The target is an acyl carrier protein from Lactobacillales: MTRSEIFTKIADIIADRFEVDRDQINEQLNFKQDLDADSIDFVEFVLELEDTFNAEISDEDAEKLNTIGEVVDYIVAHQEQK

The starting design is a 74-residue minibinder with three helices: PPPTPEERRSRIFAFLLPVVTRLYRKLGLSRREMLPKVTPAKEIAKARAPHASEETRARVFLSALIALLRRRAQ

The two are predicted to dock like this:
């Protein structure tokens, strides 16, 4: 998948789960601070990312990811592992 | 100074994620198998404890998740 396709999928997930307008979703969006969401929503989001991209996001790395751009870069880096 | 709401939310997330991860790994489930249990557990927690602290809601969520996993893990 291209970086652009990964961003699009992540943005769609966020729009659905957090009821945010697609137009307001950009790579600088901080999903932990800019969304009206609680800790359970973050857990669900991380699991959906792992399932969608067949990726493993360590608990430590998940704590460090704050913006959508960081998540996209993480997925790009880990989807190319073979 | 006391933690901001965002800092508290991040701390609770940092607690929840390892617990959830350990649950599905202990049961031998994939993330794809786990996600359908997490979503209804979240809805149960929000319905039962809509006005509770995030800490209380997190505990209700884990309790609901464990109950759902018990029904599946027979």
């Amino acid at each position: 998948m291209t970086r652009s396709e990964i961003f699009t999928k992540i943005a769609d997930i966020i729009a659905d789960r957090f009821e945010v307008d697609r137009d307001q979703i950009n790579e600088q969006l901080n999903f932990k601070q800019d969304l009206d969401a609680d800790s359970i929503d973050f857990v669900e989001f991380v699991l959906e990312l792992e399932d969608t991209f067949n990726a493993e996001i360590s608990d430590e790395d998940a704590e460090k990811l704050n913006t959508i751009g960081e998540v996209v870069d993480y997925i790009v880096a880990h989807q190319e592992q073979k | 100074p006391p933690p901001t709401p965002e800092e508290r939310r991040s701390r609770i997330f940092a607690f929840l994620l390892p617990v959830v991860t350990r649950l599905y790994r202990k049961l031998g489930l994939s993330r794809r198998e786990m996600l359908p249990k997490v979503t209804p557990a979240k809805e149960i927690a929000k319905a039962r404890a809509p006005h509770a602290s995030e800490e209380t809601r997190a505990r209700v969520f884990l309790s609901a998740l464990i109950a759902l996993l018990r029904r599946r893990a027979q």

The site is a largely helical surface where the target's Ile40, Phe42, Val43, Val46 and Leu47 form a nonpolar strip, bordered by acids that include Asp38, Asp41, Glu44, Glu50 and Asp59. The binder's first helix lies along the strip, its second runs past target Asp41 to Asp51, and its third meets target Asp38 and Ile40. Nothing here has been measured: the structures are computed, and every outcome is inferred from them. Each variant is made from, and compared with, the best design so far, called the template.

Phe13Gln + Lys42Met + Glu54Arg is predicted to be severely damaging. In the template, binder Phe13 lies against target Phe42, Val43 and Val46, Lys42 forms salt bridges with target Asp41 and Glu44, and Glu54 rests on target Asp38. The variant cannot be placed reliably on the target. Losing an aromatic ring over the strip and a positive charge beside the acids could each contribute.

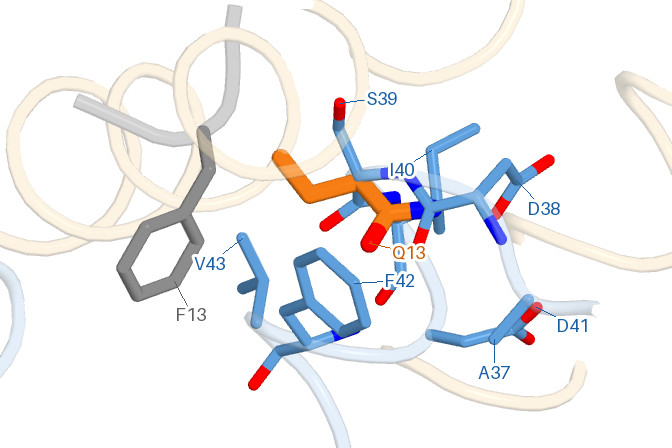
Phe13Gln, laid onto the template's pose near target Ser39, Phe42 and Val43, with the old side chain gray, the new one orange and target residues blue. Each close-up shows one of several predicted models, with close polar atoms joined by dashes; some don't hold up in repeat predictions, and the text doesn't count them.

Arg32Tyr + Lys46His is also expected to hurt badly. Both changes are in the second helix, where Arg32 touches target Asp51 and Lys46 pairs with target Asp41. No dependable complex emerges, so there are no new contacts to inspect. Removing this much positive charge opposite an acidic surface is a possible cause.

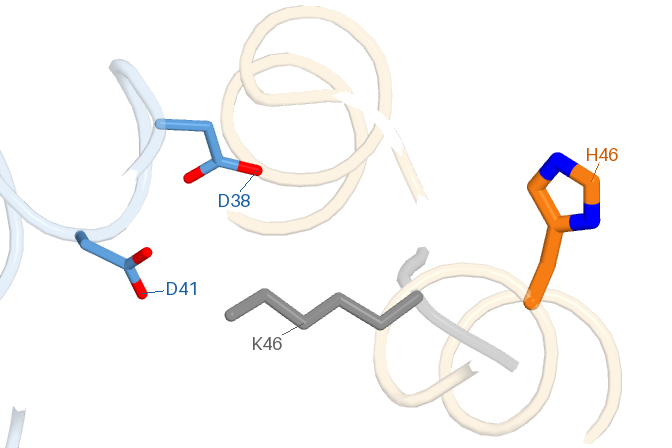
Lys46His, superimposed on the template's pose beside target Asp38 and Asp41.

Arg31Lys + Val38Lys is expected to be a much weaker binder. Binder Arg31 forms a salt bridge with target Glu50 and a hydrogen bond to the backbone of target Ala55, while Val38 sits against target Glu44 and Leu47. The variant's binding mode is uncertain. Lysine keeps the charge at 31 but lacks arginine's broad hydrogen-bonding group, and at 38 it puts a long, charged chain in place of a compact, nonpolar one.

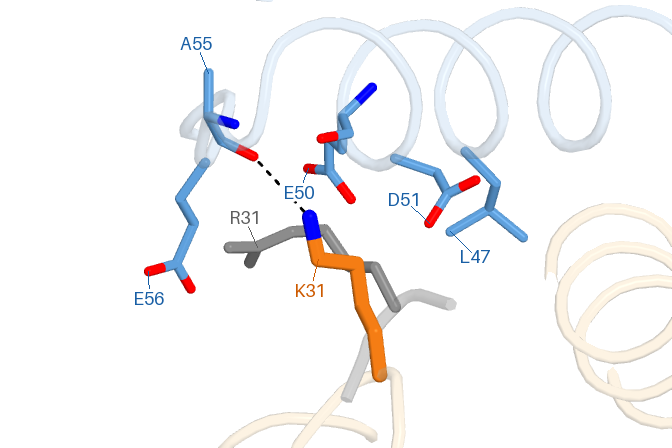
Arg31Lys near target Glu50, Asp51 and Ala55.

Ser10Thr + Phe13Met + Arg31Ser is predicted to be highly damaging. Binder Ser10 has no steady partner, but the other changes remove the ring that covers the strip and the arginine that reaches target Glu50. These seem the likelier causes, although the variant gives no trustworthy arrangement in which to check.

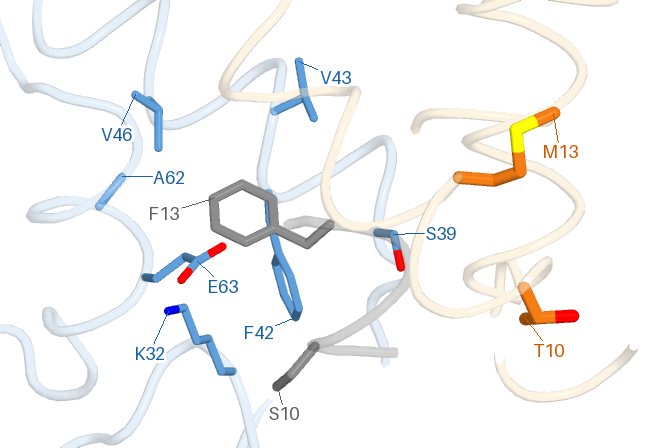
Phe13Met and Ser10Thr, laid onto the template's pose with target Phe42, Val43, Val46 and Glu63.

Thr21Lys + Lys46His is expected to help greatly, and it becomes the template. In the first helix, Thr21 offers only a hydrogen bond to target Asp59. Lys21 forms salt bridges with target Glu50 and Asp59, donates a hydrogen bond to the backbone of target Ile57 and lies against target Leu47. A long chain ending in a positive charge suits this cluster of oxygen atoms. His46 gives up the salt bridge to target Asp41 and instead touches and hydrogen-bonds to target Asp38. The shares of the two changes cannot be separated, but Lys46His, earlier part of a damaging pair, is evidently acceptable in this company.

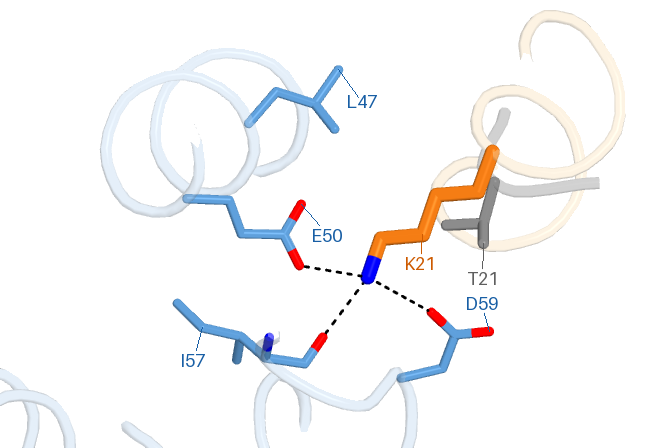
Thr21Lys among target Leu47, Glu50, Ile57 and Asp59.

Ala14Leu + Phe61Arg is expected to hurt severely. Binder Ala14 fits against target Glu63, and Phe61, in the third helix, covers target Ile40. The variant finds no convincing position on the target. Leucine may crowd a small space, and arginine is probably a poor partner for a nonpolar isoleucine, however acidic the target is overall.

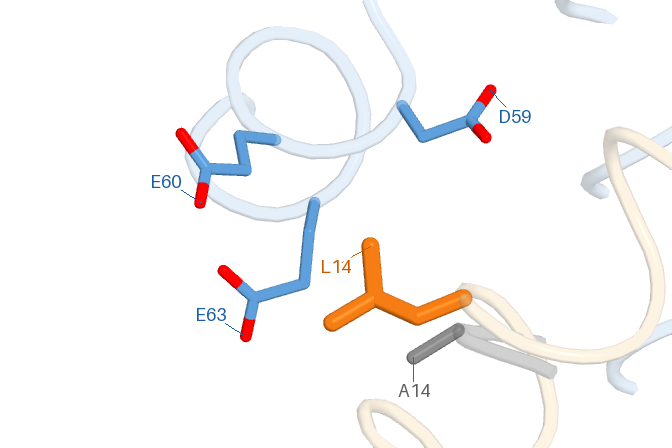
Ala14Leu beside target Asp59, Glu60 and Glu63.

Glu6Ala + Lys21Thr + His46Lys is expected to be a far weaker binder. Thr21 falls back on its hydrogen bond to target Asp59, Lys46 only grazes target Asp38, and Ala6 loses the hydrogen bond that glutamate makes to target Gln33. Binder Arg57 also loses its salt bridge with target Asp38. The reversal supports the value of Lys21 and His46 together, though the change at 6 keeps it from being a clean test.

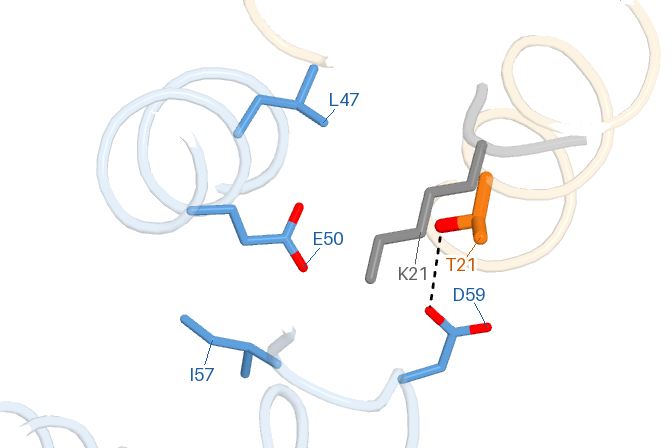
Lys21Thr with target Leu47, Glu50, Ile57 and Asp59.

Lys21Arg + Phe61Met is expected to hurt. Arg21 keeps the salt bridges and the backbone hydrogen bond but no longer lies against target Leu47, and Met61 still touches target Ile40. Nearby, binder Leu17 loses contact with target Asp59. Since charge at 21 and nonpolar character at 61 both survive, the cost may lie in side-chain shape at either position.

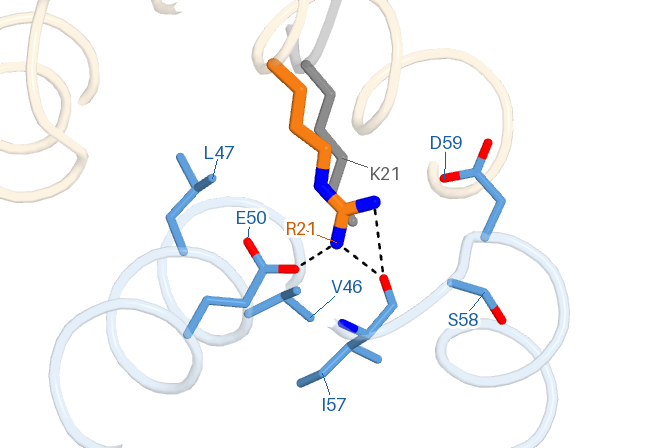
Lys21Arg near target Leu47, Glu50, Ile57 and Asp59.

Pro36Asp + Pro40Ala + Arg72His is predicted to be advantageous, and all three changes are carried forward. None of these positions contacts the target steadily, before or after. Both prolines sit in the second helix, and because proline cannot donate a backbone hydrogen bond, replacing them may let that helix settle differently. Consistent with this, binder Arg31 picks up contact with target Asp51 and hydrogen bonds to target Asn54 and the Ala55 backbone. Some packing by binder Leu16 and His46 is lost, and the explanation remains tentative.

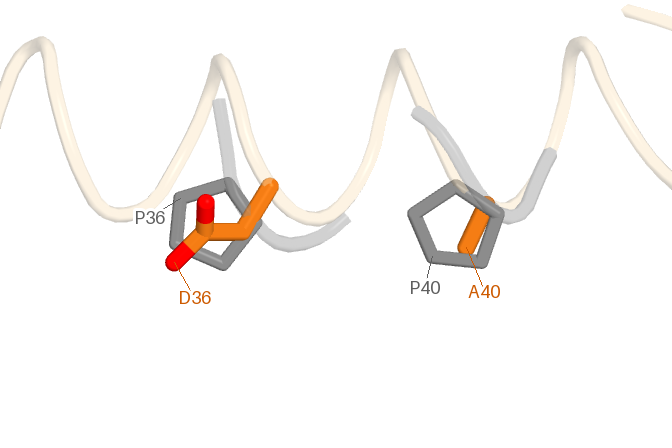
Pro36Asp and Pro40Ala, with no target residue close enough to be drawn.

Leu16Asn + Leu17Met is predicted to be very damaging. Both leucines lie on target Val43, and Leu17 also reaches target Val46 and Asp59. Met17 keeps those partners and adds target Leu47, whereas the polar Asn16 holds no steady contact. Binder Arg9, Phe13 and Ala14 each lose some packing too, which suggests that the first helix is less well seated.

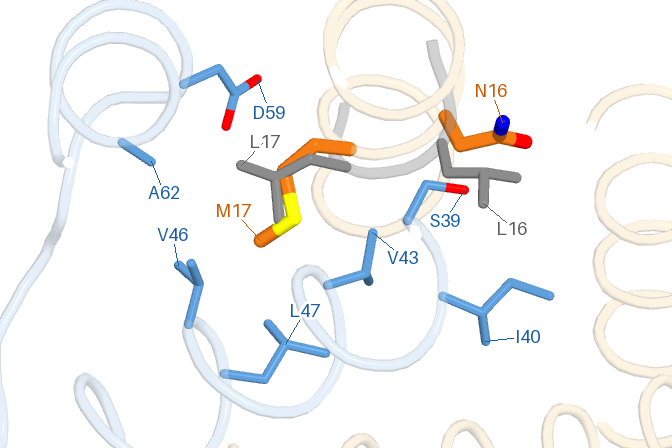
Leu16Asn and Leu17Met opposite target Val43, Val46, Leu47 and Asp59.

Leu35Phe + Glu54Lys is expected to be a much weaker binder. Phe35 retains leucine's contacts with target Leu47 and Glu48 and extends to target Arg17 and Glu44. Binder Glu54 sits close to the like charge of target Asp38, so lysine might look an obvious remedy. Yet the glutamate hydrogen-bonds to the side chain and backbone of target Ser39, while Lys54 merely brushes target Asp38. Those bonds may outweigh the repulsion, although the larger ring at 35 could also be at fault.

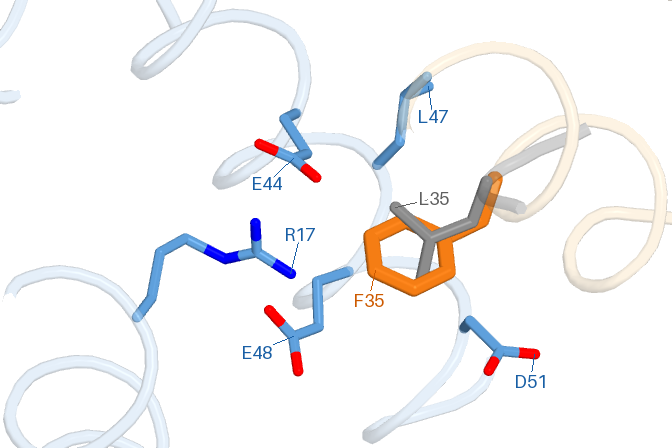
Leu35Phe beside target Arg17, Glu44, Leu47 and Glu48.

Pro1Gly + Ala58Gly is expected to help, and this variant takes over as the template. Position 1 is at the binder's tip, with no steady target contact, and position 58 only skims target Ile40 with either residue. Binder Arg57 now rests on target Ile40, perhaps because removing a neighbouring methyl group makes room. However, Lys21 leaves target Leu47 and Thr39 loses a hydrogen bond to target Arg17, so the contacts do not clearly explain the gain.

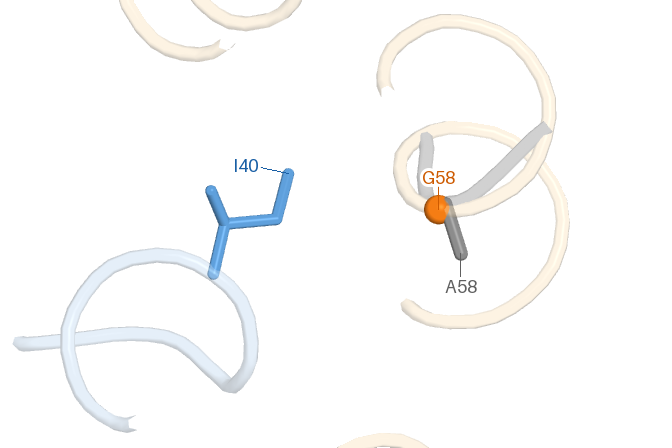
Ala58Gly next to target Ile40.

Glu6Leu + Ile66Ala is predicted to be tolerated, with no clear gain, so the template stays. Binder Glu6 by now makes only glancing contact with target Gln33, and Leu6 has no steady partner. Position 66 has none in either form. Both appear peripheral to recognition.

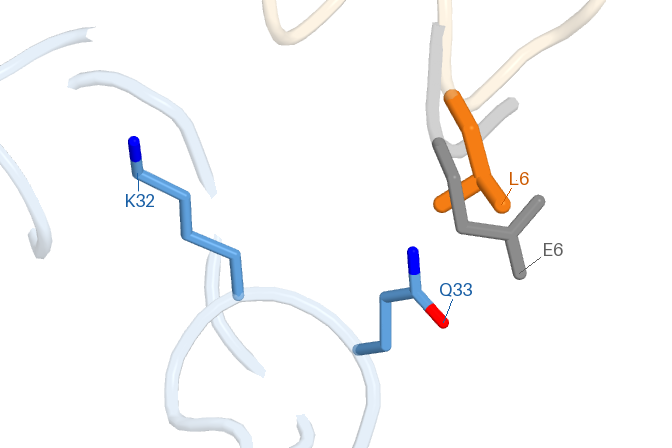
Glu6Leu near target Lys32 and Gln33.

Lys42Val + Glu54Tyr is expected to hurt greatly. Valine cannot reproduce the salt bridges from Lys42 to target Asp41 and Glu44, and tyrosine puts a bulky ring where a carboxylate bonds to target Ser39. The complex is no longer modelled with confidence, plausibly because both polar attachments are disturbed at once.

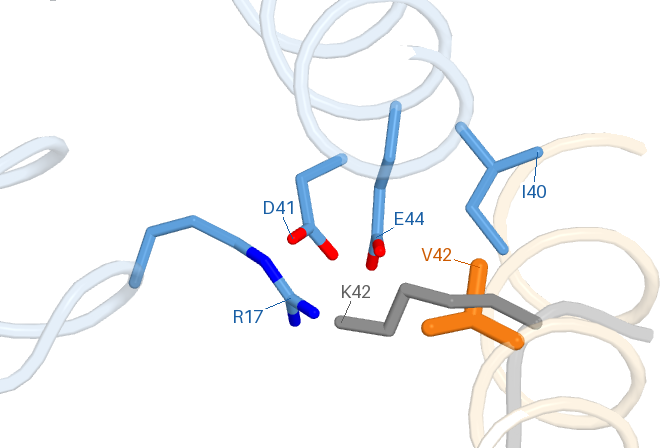
Lys42Val with target Arg17, Ile40, Asp41 and Glu44.

Arg31Asn + Leu35Tyr + His46Asn is predicted to be strongly damaging. Asn31 hydrogen-bonds to the target backbone at Glu50 and Ala55, but it is uncharged and no longer reaches target Asn54. Asn46 loses histidine's bond to target Asp38, and binder Lys21 loses its salt bridge with target Asp59. Tyr35 adds a hydrogen bond to target Arg17, which apparently does not compensate.

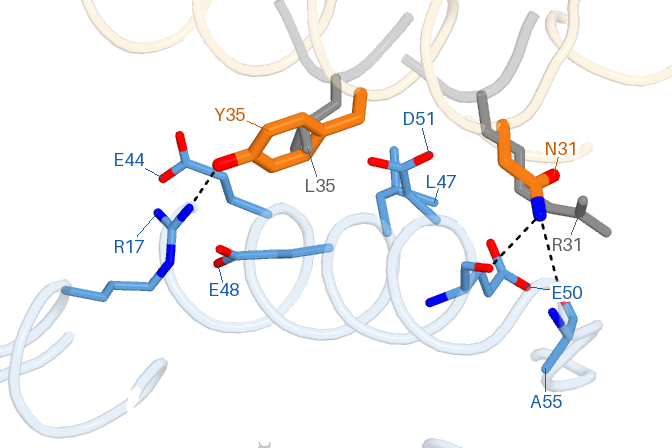
Arg31Asn and Leu35Tyr facing target Arg17, Leu47, Glu50 and Ala55.

Val20Met + Arg31Asn + Val38Leu is expected to be a far weaker binder. Met20 stays on target Val43, but the neighbouring binder Leu16 comes off it, and Leu38 keeps target Glu44 while losing Leu47. Asn31 bonds to target Glu50 and the Leu47 backbone, leaving target Asn54 and Ala55 behind. The larger nonpolar residues may disturb a close fit, though the missing arginine is an equally reasonable cause.

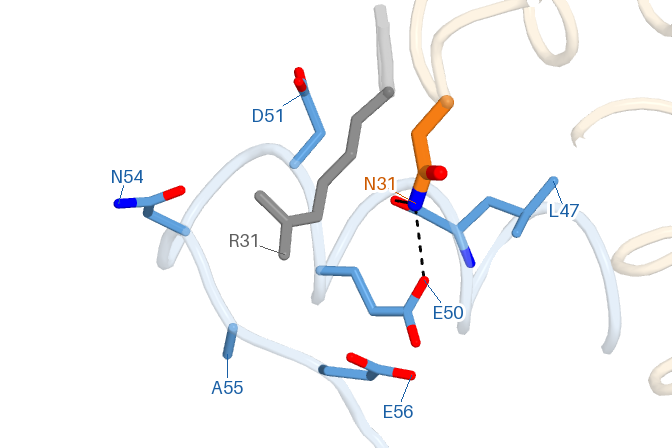
Arg31Asn among target Leu47, Glu50, Asn54 and Ala55.

Leu17Phe + Phe61Tyr is expected to hurt substantially. Locally little seems amiss: Phe17 keeps leucine's partners and adds target Leu47, and Tyr61 remains on target Ile40. Farther along the first helix, however, Arg9 loses target Phe42 and Phe13 loses target Lys32 and Ser39. As in the variant containing Met17, a new contact at 17 accompanies losses elsewhere, hinting that extra bulk displaces the helix.

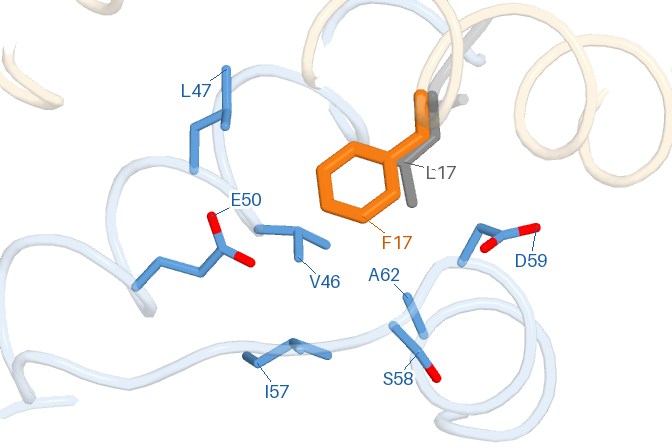
Leu17Phe beside target Val46, Leu47 and Asp59.

Phe13Ile + Arg32Glu is predicted to be severely damaging. The ring of Phe13 spans target Lys32, Ser39, Phe42, Val43, Val46 and Ala62, of which isoleucine retains only Ser39 and Phe42. Binder Val20 also slips off target Val43. Position 32 hardly meets target Asp51 in either form, so lost packing is the more visible explanation, though a new negative charge near an acidic surface may add to the cost.

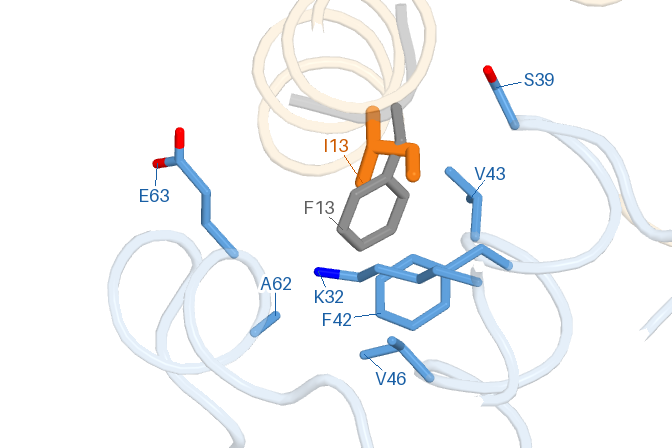
Phe13Ile with target Ser39, Phe42, Val43, Val46 and Ala62.

The best design overall carries Pro1Gly + Thr21Lys + Pro36Asp + Pro40Ala + Lys46His + Ala58Gly + Arg72His. Its interface is modelled with confidence, and it is expected to be a much stronger binder than the starting design.

Its sequence is: GPPTPEERRSRIFAFLLPVVKRLYRKLGLSRREMLDKVTAAKEIAHARAPHASEETRGRVFLSALIALLRRHAQ

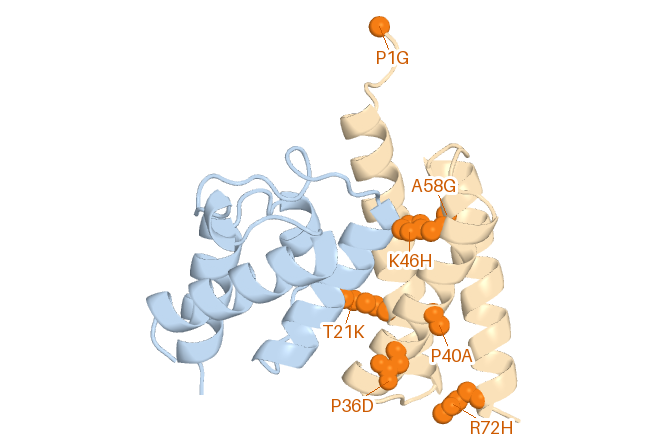
The whole final complex, with the target pale blue, the binder pale orange and the side chains that differ from the start as orange spheres.

Against this target, the predictions favor a closely fitted nonpolar centre. On the binder, that means an aromatic ring at 13, leucines at 16 and 17 and valine at 20 over the target's Phe42, Val43 and Val46. Binder Leu35 and Val38 cover target Leu47, and Phe61 covers target Ile40. Variants that make these positions larger or more polar are expected to bind more weakly, even when the new residue adds contacts.

Around that centre, the predictions favor polar side chains with the reach to meet particular partners: Lys21 between target Glu50 and Asp59, Arg31 at target Asn54 and the Ala55 backbone, Lys42 at target Asp41 and Glu44, His46 and Arg57 at target Asp38, and Glu54 at target Ser39. They also lean toward a second helix without prolines at 36 and 40, and toward glycine at 58. They discourage shortening the basic residues at 21, 31 and 42, or adding positive charge merely because the target is acidic. Since every variant combines changes, these preferences are firmer as a pattern than at any single position.